Reshaping a nanobody against a Vibrio DUF2141 protein

The surface this nanobody covered on its target, a DUF2141 domain-containing protein from Vibrio, was built from strands bearing tyrosine and valine, two proline-containing loops, and a short helical stretch with a phenylalanine. All the structures and binding outcomes described here were computed, not measured.

Target sequence: MFRQGALLLATTVLFACNESTPVSNATHTLTLEVATSQTKGDVYVELYQGETSIETRWLNPDALRQPVVFSDIKQGEYAIVVYQDLDGNHELTMSGPIPQEPIGYSNNPRLMGPPSFALVSFAVTKDSTQKITLLDYRS

Starting nanobody: QVQLVESGGGLVQPRGSLRLSCAASGFTEEISYYSWYRQAPGKEREMVSTIVVLLGITNYSDSVKGRFTISRDNAKNTVYLHMNSLKPEDTAVYYCNAESESESPWGQGTQVTVSS

Predicted complex (target, then binder):
Amino acid sequence: MFRQGALLLATTVLFACNESTPVSNATHTLTLEVATSQTKGDVYVELYQGETSIETRWLNPDALRQPVVFSDIKQGEYAIVVYQDLDGNHELTMSGPIPQEPIGYSNNPRLMGPPSFALVSFAVTKDSTQKITLLDYRS
Amino acid sequence: QVQLVESGGGLVQPRGSLRLSCAASGFTEEISYYSWYRQAPGKEREMVSTIVVLLGITNYSDSVKGRFTISRDNAKNTVYLHMNSLKPEDTAVYYCNAESESESPWGQGTQVTVSS
């Protein structure tokens, strides 16, 4: 057709025809916005790629006024868990399967207990934002 | 069809060690949570240890903290209870529970006996 790579264009035309041929490992920015009703307690954020933890952060609650940014995130399936450490022990306190501190997960699922990865996973294929609301699952 | 099988119980001397296994099979949904409970004769069943799969968060009853460790085989639906520094008070039938979105079965139990 109009370019010698017409067949190439048919395979990866405008998608892979540039000199910086698209790398399968292109990276993106993942932005996290956390909503909580608690004004105190450090916030733990954990980012999973698949079922593997790849990044953790401890934030003071004032830092939640700004989005949490993860850079250099490759295309893939991810999950985010956030909890607020109200008693200051740097652990998520549990009573059986029930978290005793505010916790939230990507996709903001309605939960009856700890979720599986499949329930909270999302795909990163471009720059994106996850909004997570911390909930009190105590009854 | 859904099944949990505990194994590894037995007779052990005080201050000895034992590893219990709990193998899950037949689940069609992901298991998100495992627990170990125990019941001694004449006592109520009590929690020993738990693990949340996604977070890897472990919890222990006060009576076993520092002596017991729960772990999970990432390649299998199997959870372990590593028991060290065993005491006669640890004598009980040990039960495994696993939780998915819709099912929460129990195993049949494995006997642990610590001689006095």

Residues are numbered sequentially along each chain, without an antibody numbering scheme. At the start, the binder's CDR1 residues E30, S32 and Y33 lay along target P114 to A118 and reached G96 and P97. In CDR2, L54 sat among target Y48, V81, Y105 and F117, while N59 met target M94. Each mutant was built from, and compared with, the best design so far, called the working design.

The mutation I57->S, in CDR2, came out far ahead in the prediction. Isoleucine had only grazed target L92 and M94, whereas serine settled against M94. Binder T50 gained contact with target G96 and P97, and binder L55 with target E46, although E30, Y33 and L54 lost hydrogen bonds. The smaller side chain may have let the loop seat more closely. This became the working design.

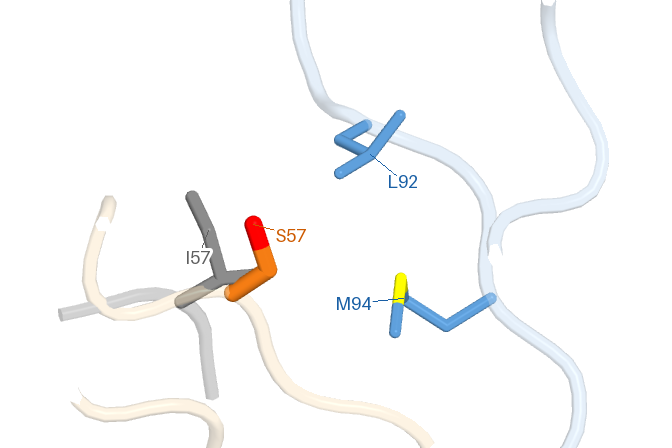
I57->S beside target L92 and M94, with the old side chain gray, the new one orange and target residues blue. Here and below, any dashes link polar atoms that lie close in one sampled model; the text counts only contacts that most of the models share.

S57->R was predicted to be deleterious. Arginine gave up the contact with target M94 and only brushed Y44, E46, Y83 and L92, and binder L55 lost its backbone hydrogen bond to target Y48. A new salt bridge from binder R72 to target E51 did not compensate. The site probably had little use for a long, charged side chain, and serine stayed.

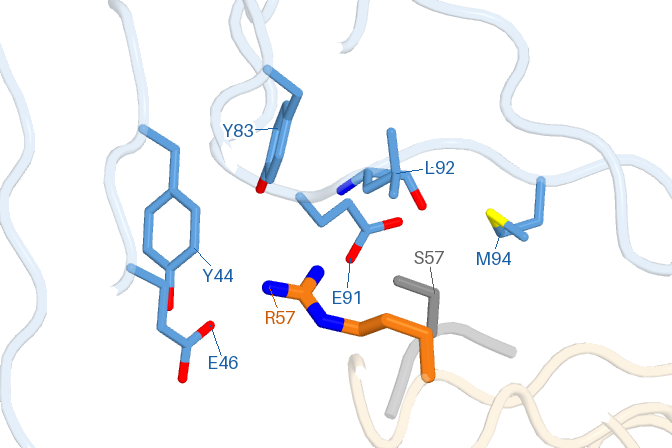
S57->R with target Y44, E46, Y83, L92 and M94.

Combining L55->I, S57->R and T58->V gave a mutant that came out behind in the prediction. I55 met target Y48 and V81 but lost leucine's contacts with E46 and Y83. R57 again made only glancing contacts, and V58 made no steady ones. Arginine alone had already been a setback, so this said little about the other mutations, and none was kept.

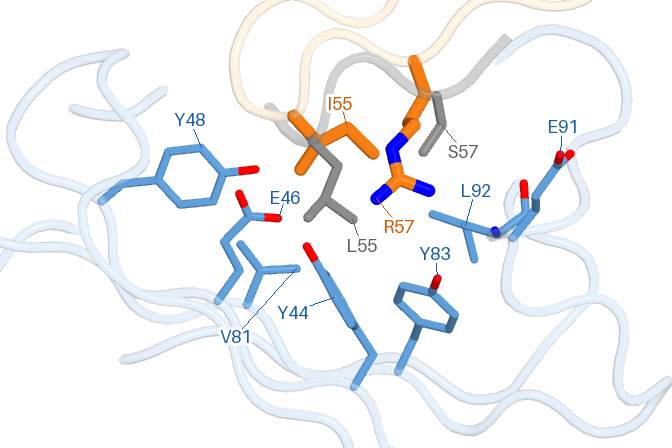
L55->I and S57->R with target Y44, E46, Y48, V81, Y83 and L92.

Together, Y33->F, L54->Y and N59->S were predicted to be strongly deleterious. F33 and S59 preserved most of the old contacts. Y54 reached target S116 and hydrogen-bonded to the backbone of F117, but left V81 and Y105. Losing that nonpolar packing was a plausible cost, though the mutations were not separated here. The working design stood.

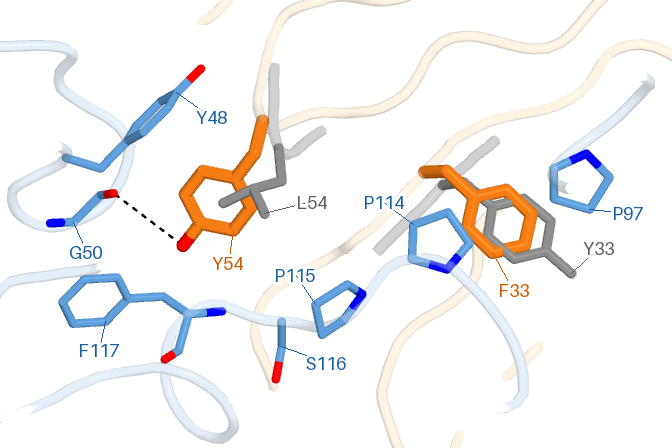
L54->Y and Y33->F with target Y48, P97, P114, S116 and F117.

The mutant with E30->P, Y33->I and T50->K came out about level in the prediction. It bound in a different modelled pose: P30 lay against target Y44 and W58, far from glutamate's hydrogen bonds to the backbone of target F117 and A118. I33 and K50 left target P97 and merely skimmed E51. The tie therefore did not show that the original interface tolerated these mutations, and they were set aside.

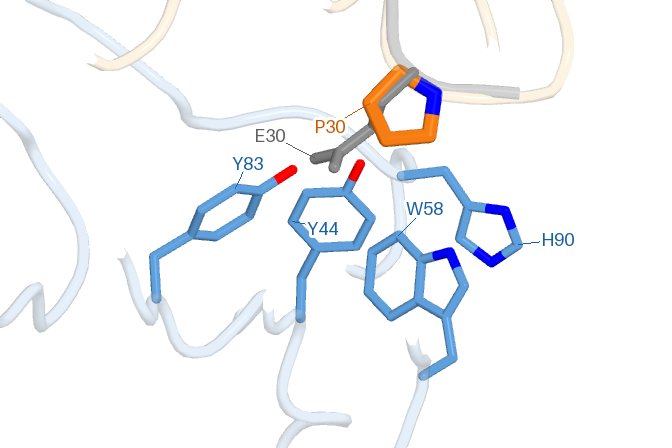
E30->P with target Y44, W58, Y83 and H90, the old binder laid onto the new pose.

S32->K, L54->F and S57->T, made together, were predicted to be deleterious. F54 spread over target Y48, A79, V81, P115, F117 and V120, losing Y105. K32 traded serine's hydrogen bond to the backbone of target P114 for contact with S116, and T57 lost target M94. The ring's wider reach did not carry this combination, which was dropped.

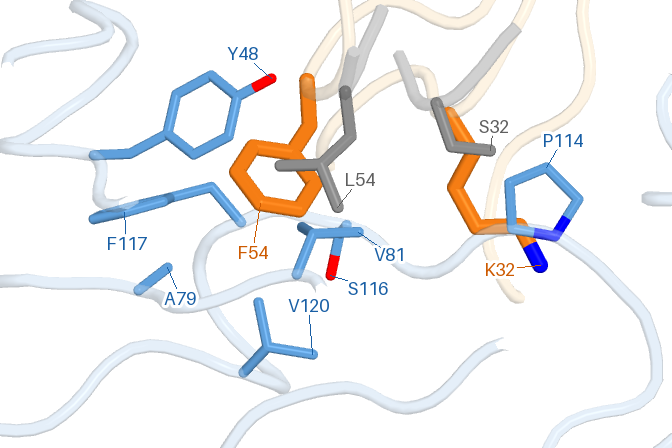
L54->F and S32->K with target Y48, V81, P114, S116, F117 and V120.

V52->I, in CDR2, was predicted to be neutral. The extra methyl group extended the contact from target P114 to M94, while binder L55 lost touch with target Y83. The changes may have cancelled, and valine remained.

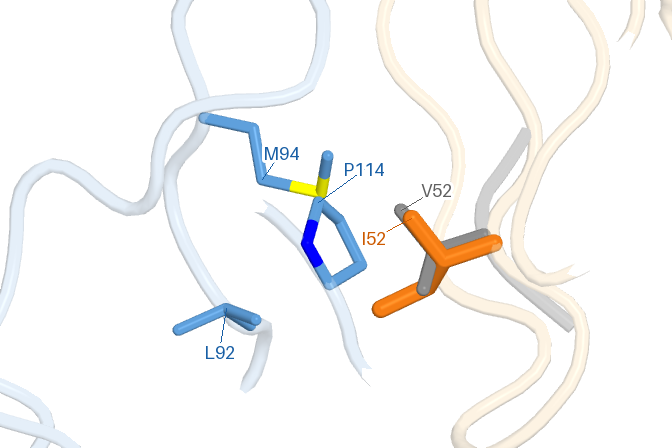
V52->I with target L92, M94 and P114.

On its own, S32->K came out behind in the prediction. Lysine lay along target P115 and S116 without the hydrogen bond to P114, and binder L54 and L55 lost target F117 and Y83, respectively. A long side chain here seemed to disturb packing as far away as CDR2, so it was not adopted.

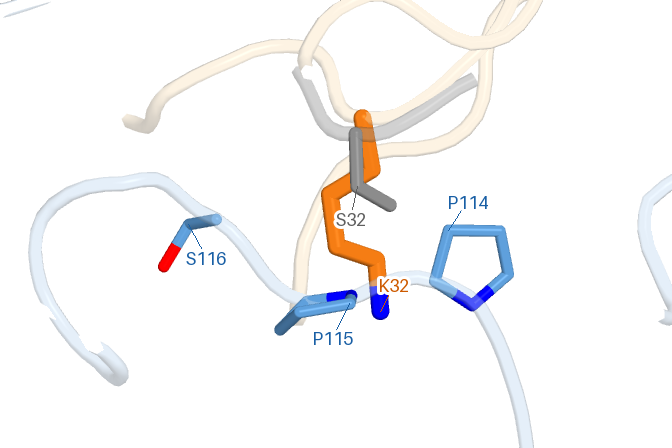
S32->K with target P114, P115 and S116.

The prediction put L55->P ahead. Proline kept the backbone hydrogen bond to target Y48 and the contact with V81, and exchanged E46 and Y83 for L92. Binder V52 gained target M94, while binder L54 lost target Y105. Proline restricts the backbone, so it may have steadied CDR2 while still offering a nonpolar surface. It joined S57 in the working design.

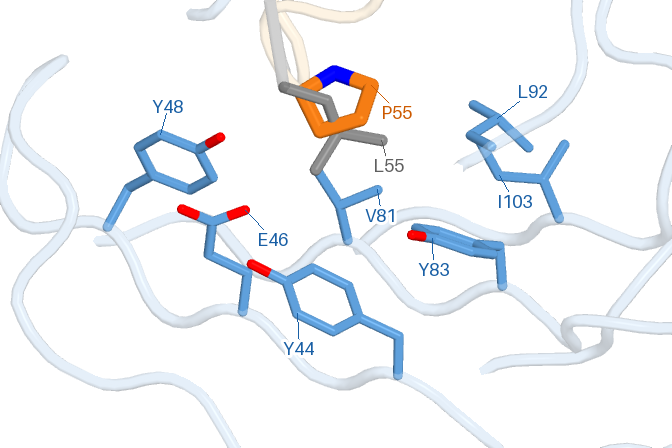
L55->P with target E46, Y48, V81, Y83 and L92.

S32->T was predicted to be beneficial. Threonine lacked serine's hydrogen bond to target P114, but fitted against P114, P115 and S116. Binder E30 shifted its packing from target A118 to F117, V52 gained target P97, and L54 regained target Y105. Since both threonine and lysine lost the hydrogen bond, a compact fit against the prolines probably mattered more than the bond did. T32 was carried forward.

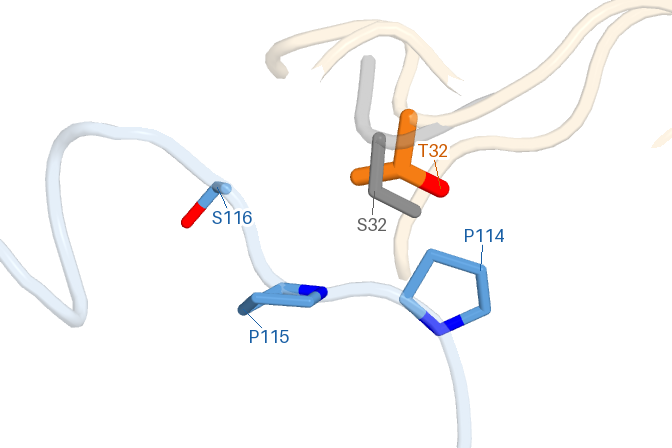
S32->T with target P114, P115 and S116.

With L54->I, T58->V and N59->D, the design came out ahead in the prediction. I54 held target Y105 and F117 and added S116, giving up Y48 and V81. D59 kept asparagine's contacts with target M94 and G96, including the backbone hydrogen bond to G96, and added S95. V58, like threonine, hardly reached target M94. No one mutation could be credited, and all three entered the working design.

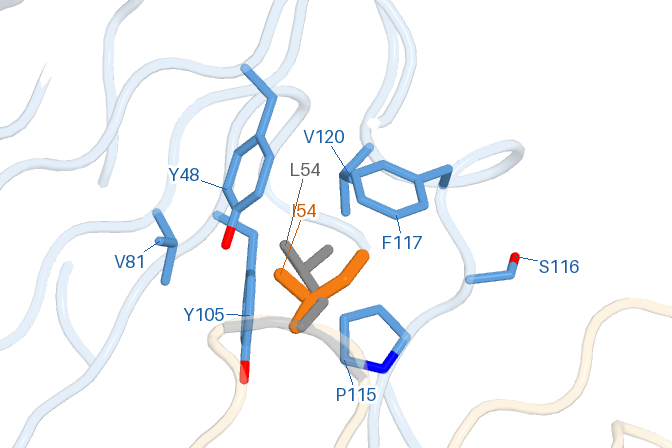
L54->I with target Y48, V81, Y105, S116 and F117.

The combination of T50->W, V52->L and D59->K fell far behind in the prediction. W50 gained target M94 but lost P97, and L52 retained only target P114. K59 hydrogen-bonded to the backbone of target M94 in place of aspartate's broader hold on M94 to G96. These larger side chains may together have crowded the target loop, and they were discarded.

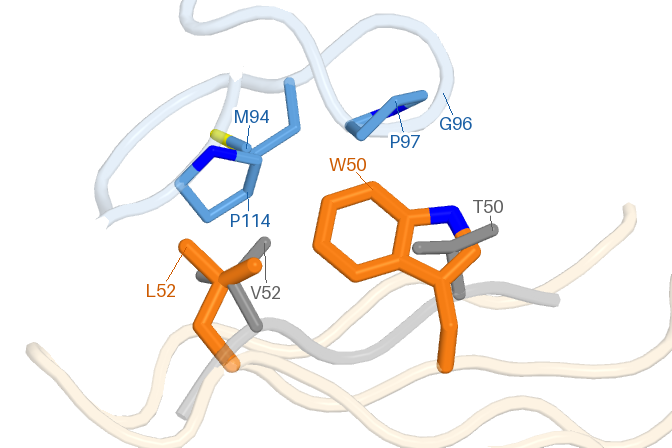
V52->L and T50->W with target M94, G96, P97 and P114.

P55->D was predicted to be strongly deleterious. Aspartate made only faint contact with target Y48, V81 and L92, and binder V52 came away from target M94 and P97. A carboxylate is costly to place beside nonpolar side chains, and the loop also lost proline's rigidity; either could have contributed. Proline stayed.

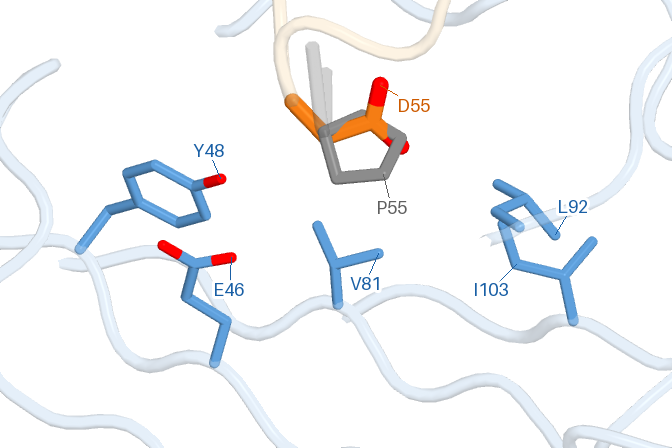
P55->D with target E46, Y48, V81 and L92.

Made alone, Y33->F was neutral in the prediction. Both rings rested against target P97 and P114, suggesting that the ring did the work and the hydroxyl added little. It also made F33 an unlikely sole cause of the earlier predicted loss with Y54 and S59. Tyrosine was retained.

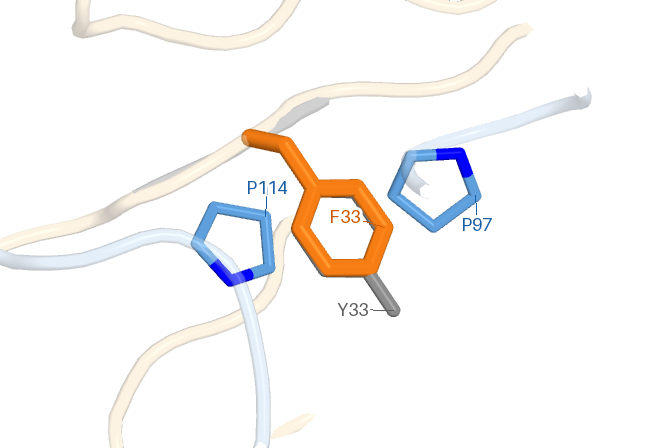
Y33->F with target P97 and P114.

A mutant carrying E30->S, P55->Y and S57->G came out far behind in the prediction. S30 lost the hydrogen bonds to the backbone of target F117 and A118, and G57 lost its hold on target L92 and M94. Y55 reached across target Y48, A79, V81, Y105 and V120, while binder I54 lost Y105, perhaps displaced by the ring. The cost could not be assigned to one mutation, and none was kept.

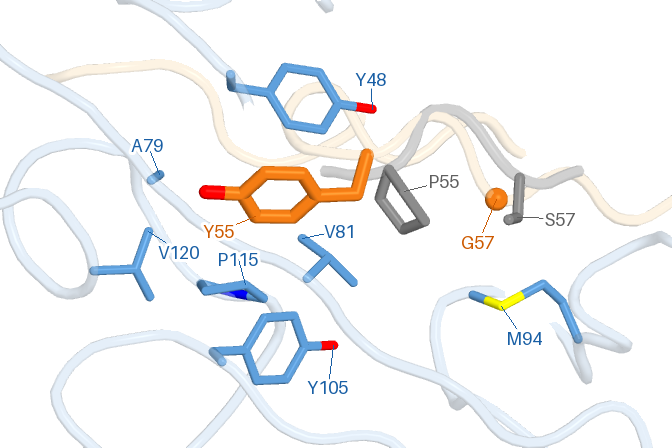
P55->Y and S57->G with target Y48, V81, M94, Y105 and V120.

D59->E was predicted to be deleterious. Glutamate kept the charge, the backbone hydrogen bond to target G96 and the contacts with M94 and S95, but no longer nestled against G96. The extra methylene was probably a poorer fit for this loop, so aspartate remained.

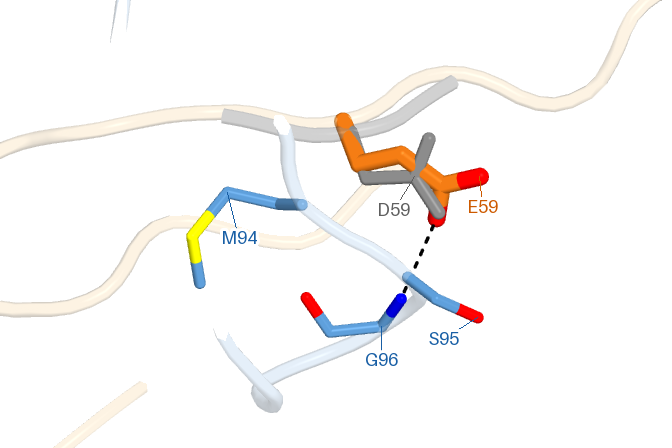
D59->E with target M94, S95 and G96.

E30->M, T50->F and D59->W together were predicted to be strongly deleterious. Methionine removed the like-charge pairing with target E51, but also the hydrogen bonds to target F117 and A118. F50 lost target G96, W59 lost the hydrogen bond to it, and binder Y33 and V52 both left target P97. Added nonpolar bulk apparently could not replace those interactions, and the working design was unchanged.

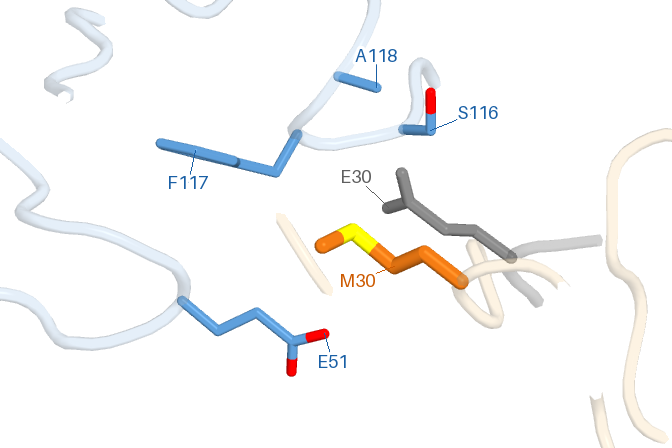
E30->M with target E51, S116, F117 and A118.

The best design overall carried S32->T, L54->I, L55->P, I57->S, T58->V and N59->D. It came out far ahead of the starting nanobody in the prediction, with a confidently modelled interface.

Final nanobody: QVQLVESGGGLVQPRGSLRLSCAASGFTEEITYYSWYRQAPGKEREMVSTIVVIPGSVDYSDSVKGRFTISRDNAKNTVYLHMNSLKPEDTAVYYCNAESESESPWGQGTQVTVSS

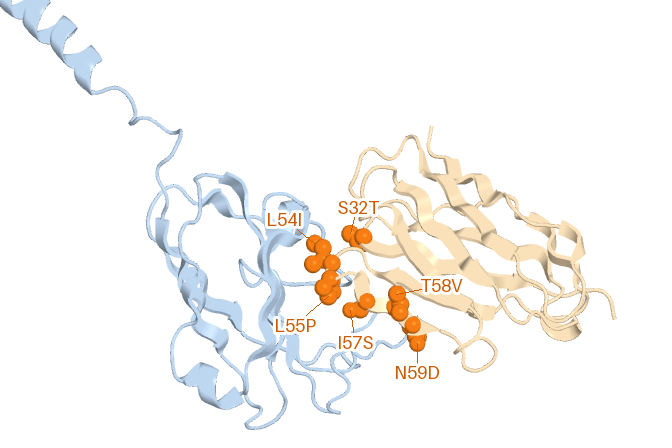
The whole final complex, with the target pale blue, the binder pale orange and side chains that differ from the start as orange spheres.

On this target, the predictions favored compact side chains fitted closely to the two proline-containing loops and the nonpolar patch beside them. In CDR1, they favored threonine at 32 against target P114 to S116, and either tyrosine or phenylalanine at 33 against target P97 and P114. E30 hydrogen-bonded to the backbone of target F117 and A118 despite the nearby charge of E51, though it was never changed alone.

In CDR2, they favored proline at 55 against target V81 and L92, and serine at 57 beside target L92 and M94. Valine and isoleucine served about equally at 52. T50 covered target G96 and P97, V53 and I54 met target F117, and I54 also reached target Y105. At 59, aspartate was preferred to glutamate along target M94 to G96.

The predictions argued against lysine at 32, aspartate at 55 and arginine at 57. Every mutant that put a new aromatic ring into CDR2 also fell behind, even when the ring touched more of the target, although those rings were only tested alongside other mutations.